Client: A tyrosine on one of the target's strands lies under my binder's first helix. The target is the RecQ mediated genome instability protein 1 OB-fold domain-containing protein from Debaryomycetaceae.

Target: MSFDPQKYTTTNEAFTASEIQFDILQITNISTSKLRQLDEWKEYQDPNRVAVDRMGNSKIIRSIDNEDSDSIGSGSAIYKLLLRDTAGNLCFAYEYNDKLSFLHHKKDTKTPLGISLGGRLVVNRGTLIMNGVLMLKNAQCKYLGIVDDELAQTLNSGIGKKQIEILETELKDT

Starting minibinder, 77 residues: NIKRRLIDIAEHLMYILLKLLRQTKNPEYYREIRRLFRQAARLFMRFVRGEPVTEEDIQEIRRIIREVARMMRKVRQ

Consultant: That is the target's Tyr94, which meets the binder's Glu11, Met14 and Leu18, while helix 2 lies across the target's Phe92, Met130, Val133 and Met135. All structures and outcomes here are computed, not measured, with each effect drawn from comparing predicted interfaces. Every swap is made in the template, the best binder so far.

Client: Should leucine 18 to lysine go into the affinity-maturation round?

Consultant: No; it seems to undermine predicted binding severely. Leu18, in helix 1, rests against the target's Ile78, Tyr94 and Tyr96. With lysine, no reliable bound arrangement emerges, probably because burying a charge among those side chains is costly.

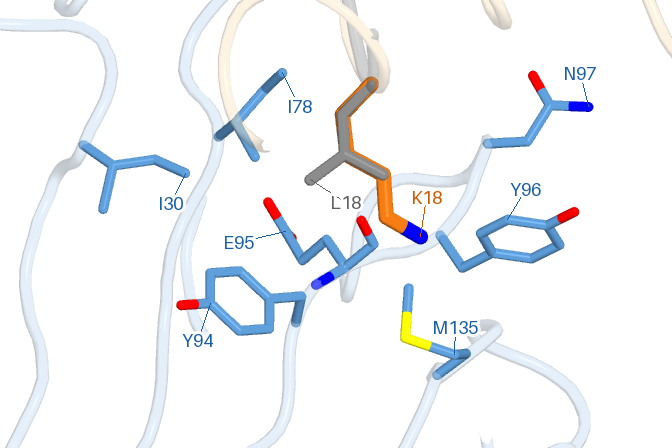
Leucine 18 to lysine, overlaid on the earlier pose near the target's Ile78, Tyr94 and Tyr96, with the old side chain gray, the new orange and target residues blue. Throughout, dashed lines are the polar contacts of just the one model drawn; the text follows the consensus of the predictions, so the two can differ.

Client: Rate leucine 21 to methionine with arginine 38 to glutamine as positive, negative, or null for affinity.

Consultant: Strongly positive in the prediction, so this design becomes the template. In helix 1, Met21 keeps leucine's contact with the target's Tyr96 but loses Asn97. In helix 2, Gln38 stays against the target's Met130 and trades a salt bridge to Glu13 for a hydrogen bond to Asn12's backbone. A neutral amide may fit there better, but neither swap can take the credit alone.

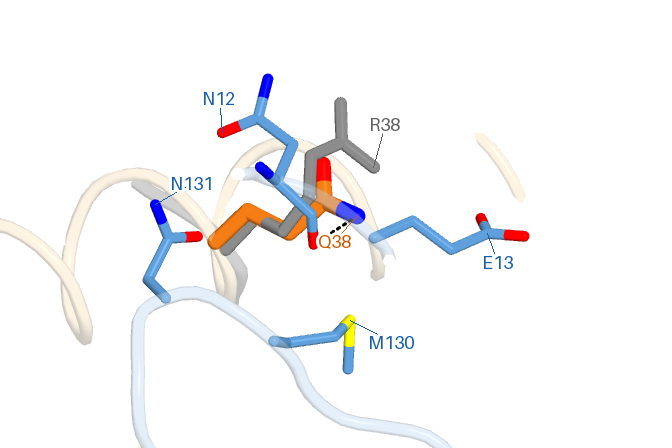
Arginine 38 to glutamine, with the target's Asn12, Glu13 and Met130.

Client: How do leucine 18 to methionine, tyrosine 30 to methionine and phenylalanine 44 to tryptophan look together?

Consultant: Poor; modelled binding deteriorates sharply. Met18 keeps the target's Ile78 and Tyr94. In helix 2, Met30 cannot make tyrosine's hydrogen bonds to the target's Tyr96 and Asn97, and Trp44 spreads from Phe92 onto Lys80, Tyr94 and Val133. Lost bonds or crowding could be responsible.

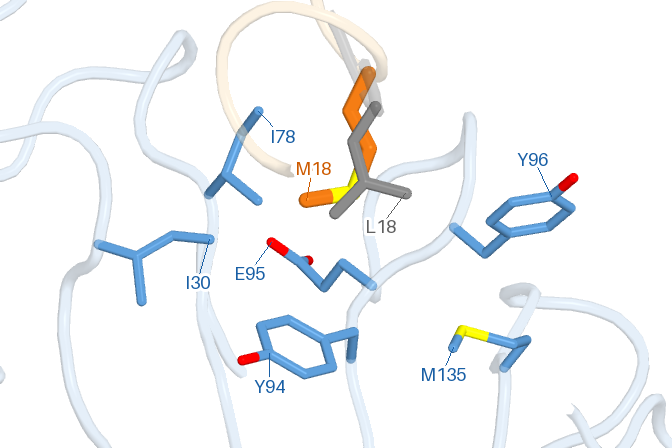
Leucine 18 to methionine, with the target's Ile78, Tyr94 and Tyr96.

Client: Should arginine 4 to phenylalanine plus phenylalanine 44 to tyrosine go forward?

Consultant: No; predicted binding falls a long way. Early in helix 1, Phe4 keeps arginine's contact with the target's Asp173 but loses Thr174. Tyr44 stays on the target's Phe92 and adds a hydrogen bond to Lys80. That lysine also pairs with the binder's Glu11, so the hydroxyl might intrude, though either swap could be at fault.

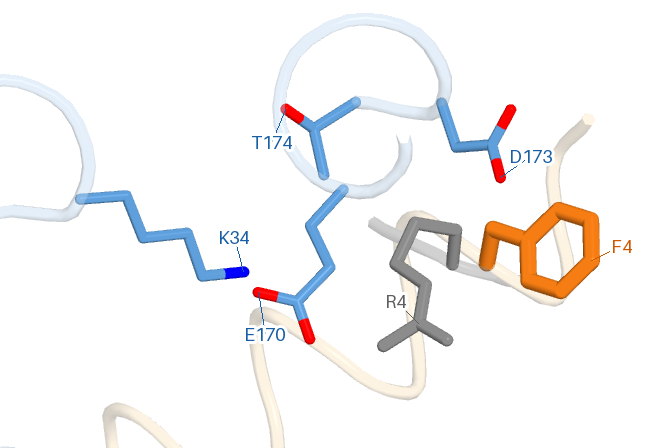
Arginine 4 to phenylalanine, with the target's Lys34, Asp173 and Thr174.

Client: How would you rate arginine 34 to lysine?

Consultant: Positive for predicted affinity, and it joins the template. Both side chains reach from helix 2 to form a salt bridge with the target's Glu13 and touch Met130. The binder's Phe37 gains the target's Val133, so the slimmer lysine perhaps lets the helix settle better.

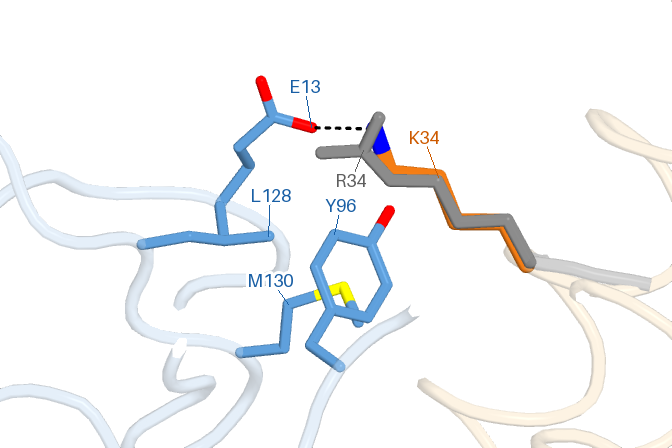
Arginine 34 to lysine, with the target's Glu13 and Met130.

Client: How does arginine 22 to asparagine look?

Consultant: Poor, with a large drop in computed binding. Arg22, late in helix 1, lies along the target's Ile78 and hydrogen-bonds to Asp98's backbone. Asparagine only grazes Ile78 and Asn97, and is probably too short to do either job.

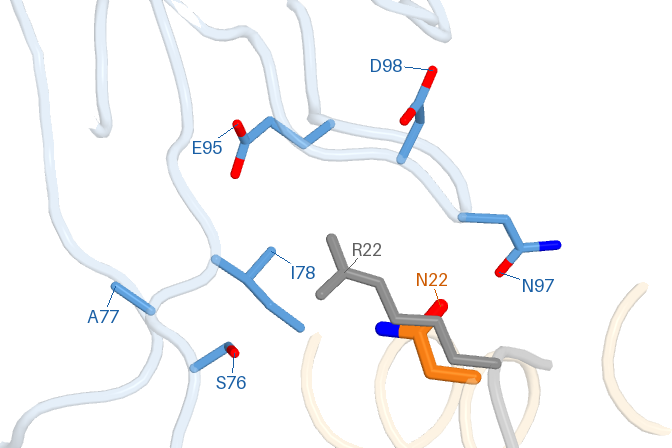
Arginine 22 to asparagine, with the target's Ile78, Asn97 and Asp98.

Client: Should a design with glutamate 11 to aspartate, leucine 18 to valine and phenylalanine 37 to tyrosine advance?

Consultant: No; it is predicted to bind far worse, and no dependable complex emerges. In the template, helix 1's Glu11 bonds to the target's Lys80 and Tyr94, Leu18 covers Ile78 and Tyr94, and Phe37 covers Met130, Val133 and Met135. Shortening two side chains and adding a hydroxyl to a greasy patch could each hurt.

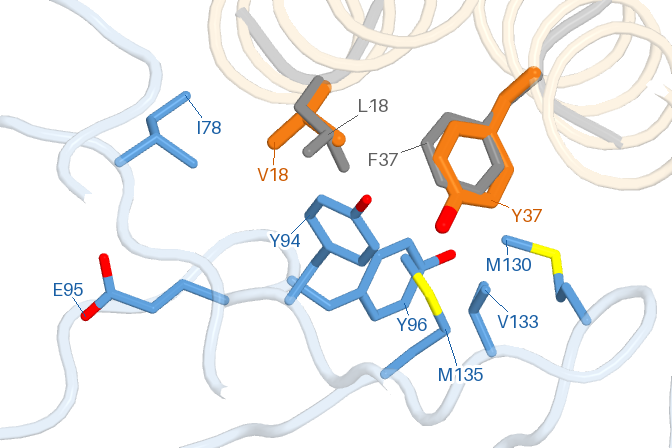
Leucine 18 to valine and phenylalanine 37 to tyrosine, overlaid on the earlier pose near the target's Ile78, Tyr94, Met130 and Met135.

Client: Rate arginine 4 to leucine with glutamate 11 to isoleucine.

Consultant: Most likely very negative for affinity, again without a trustworthy modelled pose. Arg4 normally touches the target's Asp173. Isoleucine can replace neither Glu11's salt bridge to the target's Lys80 nor its hydrogen bond to Tyr94, which makes it the likelier suspect.

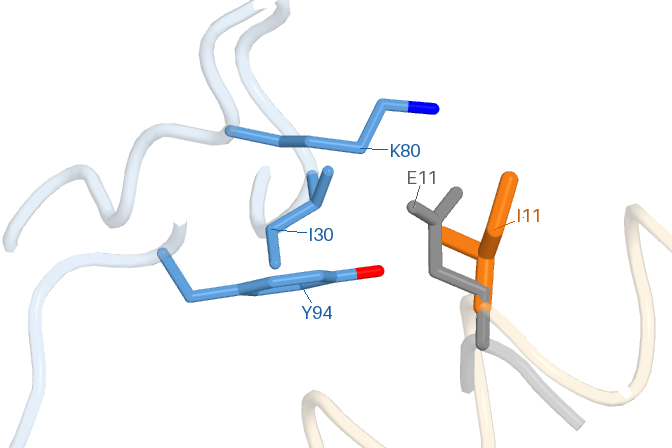
Glutamate 11 to isoleucine, with the target's Ile30, Lys80 and Tyr94.

Client: How do lysine 19 to tyrosine, alanine 41 to valine and methionine 72 to lysine look?

Consultant: Promising: predicted binding improves, and all three enter the template. In helix 2, Ala41 hardly reaches the target, whereas Val41 nestles against its Met130, Val133 and Met135. Helix 1's position 19 only brushes the target's Ile78 either way, and helix 3's position 72 makes no lasting contact. Filling that hydrophobic gap is a plausible explanation, although valine is not isolated. The gain comes despite the binder's Tyr30 losing its hydrogen bonds.

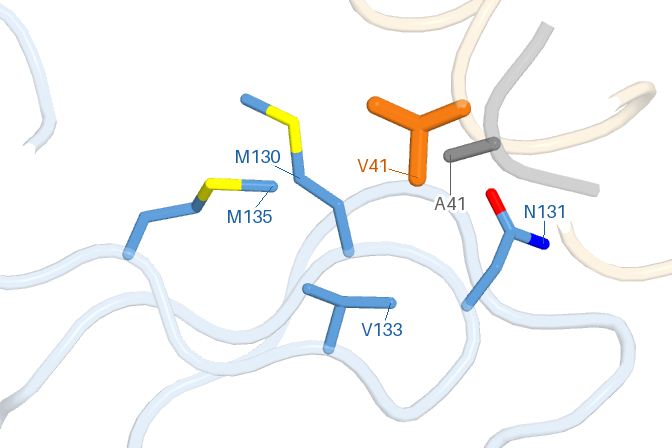
Alanine 41 to valine, with the target's Met130, Val133 and Met135.

Client: Should arginine 49 to lysine go in?

Consultant: Optional; predicted binding seems unaffected, so the template stays. Late in helix 2, Arg49 touches the target's Thr9 and hydrogen-bonds to Asn131's backbone. Lysine bonds to the target's Gln6 instead, apparently an even exchange.

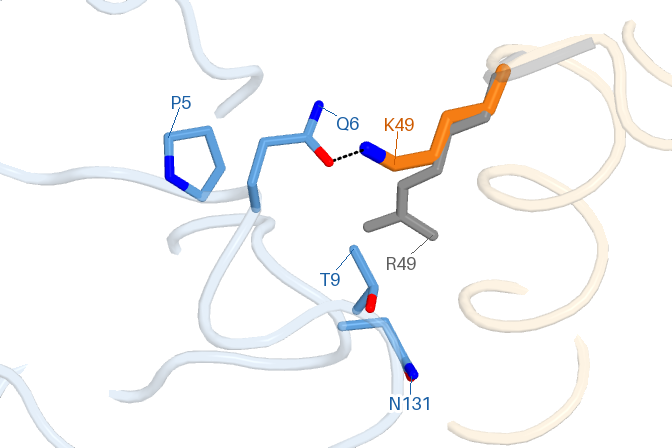
Arginine 49 to lysine, with the target's Gln6, Thr9 and Asn131.

Client: What is your rating for lysine 25 to glycine?

Consultant: Null for predicted affinity, most likely. This position sits in the loop after helix 1, and neither residue has a stable contact with the target, so there seems little to lose.

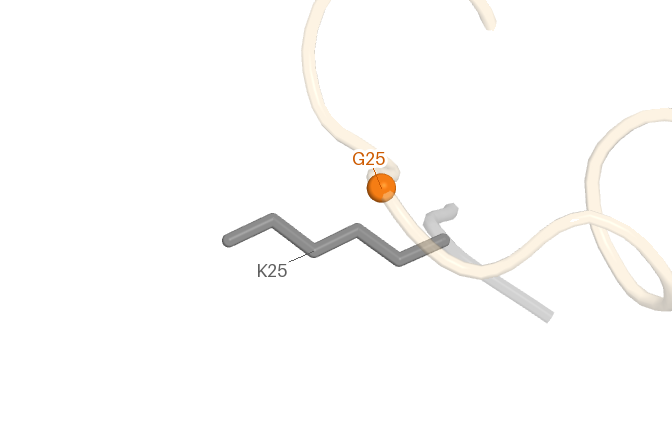
Lysine 25 to glycine, with no target residue near enough to draw.

Client: How does phenylalanine 37 to tryptophan look?

Consultant: Poor; modelled binding deteriorates greatly. Phe37 now spans the target's Tyr96, Met130 and Met135. Tryptophan keeps both methionines but exchanges Tyr96 for Val133, while the binder's Glu11, Leu18 and Met21 each lose a packing contact. The larger ring may wedge helix 1 away, which Tyr30's restored hydrogen bonds apparently cannot offset.

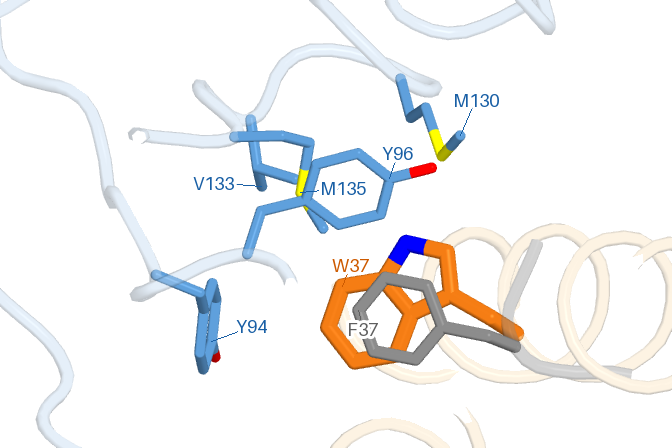
Phenylalanine 37 to tryptophan, with the target's Tyr96, Met130, Val133 and Met135.

Client: Should arginine 4 to leucine go in by itself?

Consultant: Optional; computed binding is about the same, and the template keeps arginine. Leucine still touches the target's Asp173 and removes a positive charge from beside the target's Lys34. This tolerance points to isoleucine 11 as the trouble in the earlier pair, though the template has since changed.

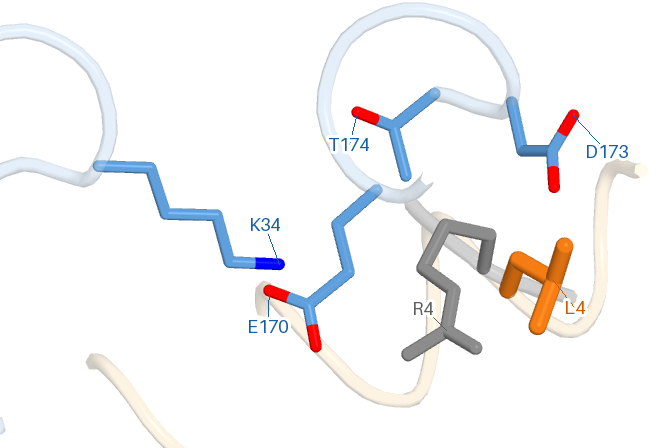
Arginine 4 to leucine, with the target's Lys34 and Asp173.

Client: Rate glutamate 11 to aspartate with arginine 49 to glutamine.

Consultant: Negative for predicted affinity. Asp11 keeps the bonds to the target's Lys80 and Tyr94 but loses glutamate's packing against them and Ile30. Gln49 gives up the bond to the target's Asn131 and only skims Gln6 and Thr9. Glutamate's extra carbon may matter, but so may the loss at 49.

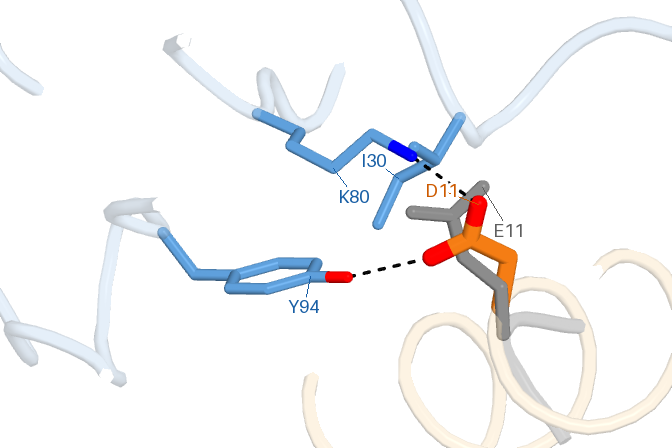
Glutamate 11 to aspartate, with the target's Ile30, Lys80 and Tyr94.

Client: How do aspartate 8 to lysine, tyrosine 19 to phenylalanine and arginine 22 to phenylalanine look?

Consultant: Poor; expected binding weakens. Along helix 1, Lys8 replaces a salt bridge to the target's Lys34 with a hydrogen bond to Glu170's backbone, and Phe19 finds the target's Ile72. Phe22 meets the target's Asn97, abandoning Ile78, the bond to Asp98 and the salt bridge this template makes to Glu95. The new contacts probably cannot repay two lost charge pairs.

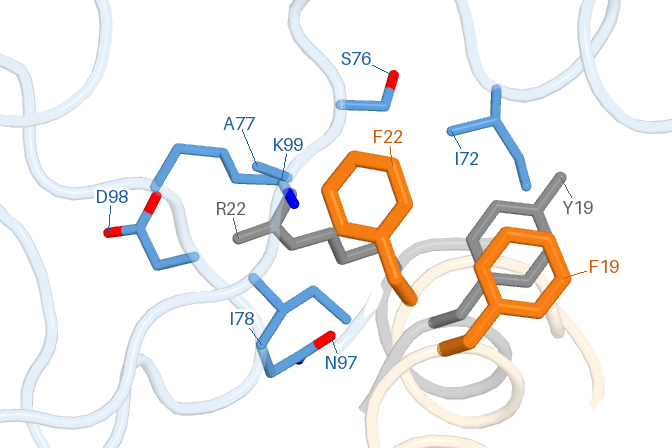
Arginine 22 to phenylalanine and tyrosine 19 to phenylalanine, with the target's Ile72, Ile78, Asn97 and Asp98.

Client: Should tyrosine 30 to tryptophan advance?

Consultant: Optional; predicted binding hardly moves, so tyrosine stays. In this template either ring only brushes the target's Tyr96 and Asn97, which presumably leaves room for the bulk without rewarding it.

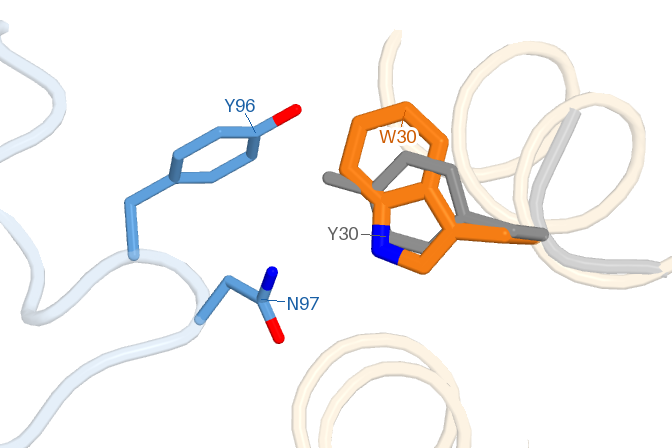
Tyrosine 30 to tryptophan, with the target's Tyr96 and Asn97.

Client: Rate tyrosine 15 to leucine, leucine 18 to histidine and arginine 22 to isoleucine together.

Consultant: Most likely negative, going by modelled affinity. Leu15, in helix 1, keeps tyrosine's contacts with the target's Ile30, Ser31 and Ile78. His18 leaves the target's Ile78 and bonds to Asn97's backbone, while Ile22 loses arginine's partners and scarcely reaches Asn97. Those two look the likelier causes.

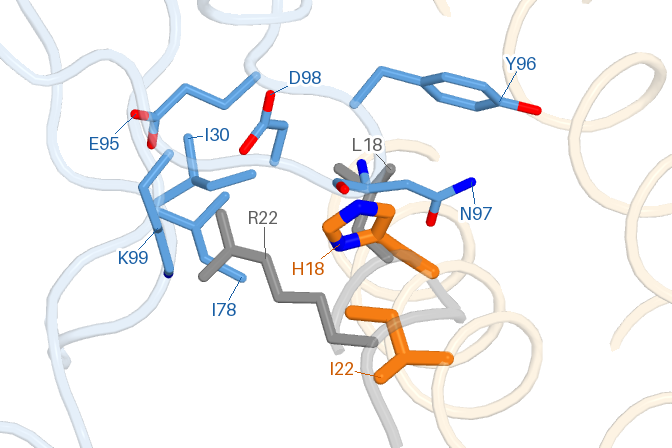
Leucine 18 to histidine and arginine 22 to isoleucine, with the target's Ile78, Glu95, Asn97 and Asp98.

Client: Which design comes out best overall?

Consultant: The template carrying Tyr19, Met21, Lys34, Gln38, Val41 and Lys72. It has a confidently modelled interface and is predicted to bind far better than the start.

Final sequence: NIKRRLIDIAEHLMYILLYLMRQTKNPEYYREIKRLFQQAVRLFMRFVRGEPVTEEDIQEIRRIIREVARMKRKVRQ

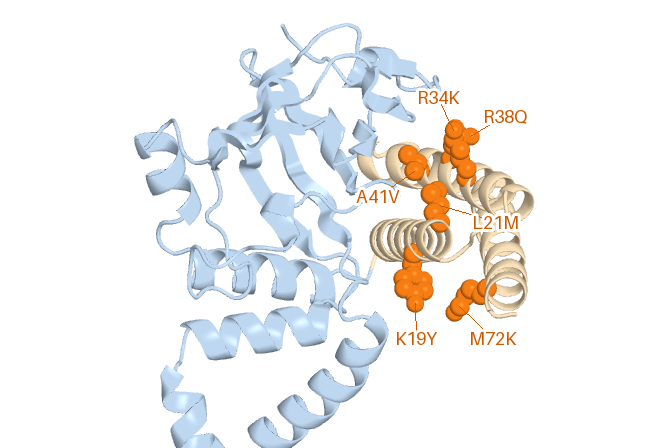
The whole final complex, with the target pale blue, the binder pale orange and side chains that differ from the start as orange spheres.

Client: So what does this target want from a binder?

Consultant: The predictions favor a closely fitted hydrophobic center: the binder's Leu18 against the target's Ile78 and Tyr96, and Phe37 with Val41 over the target's Met130 and Met135. The binder's Met14, Tyr15, Met21, Phe44 and Met45 extend that surface.

Around it, they favor long charged side chains: Glu11 for the target's Lys80 and Tyr94, Arg22 for its Glu95 and Asp98, and lysine at 34 for its Glu13, with neutral Gln38 alongside. Binder positions 4, 25, 30 and 49 each tolerate at least one substitute.

The clearest things to avoid are lysine at 18, a short side chain at 22 and tryptophan at 37. Replacing Glu11 or enlarging Phe44 also looks risky, though that evidence comes only from combined swaps.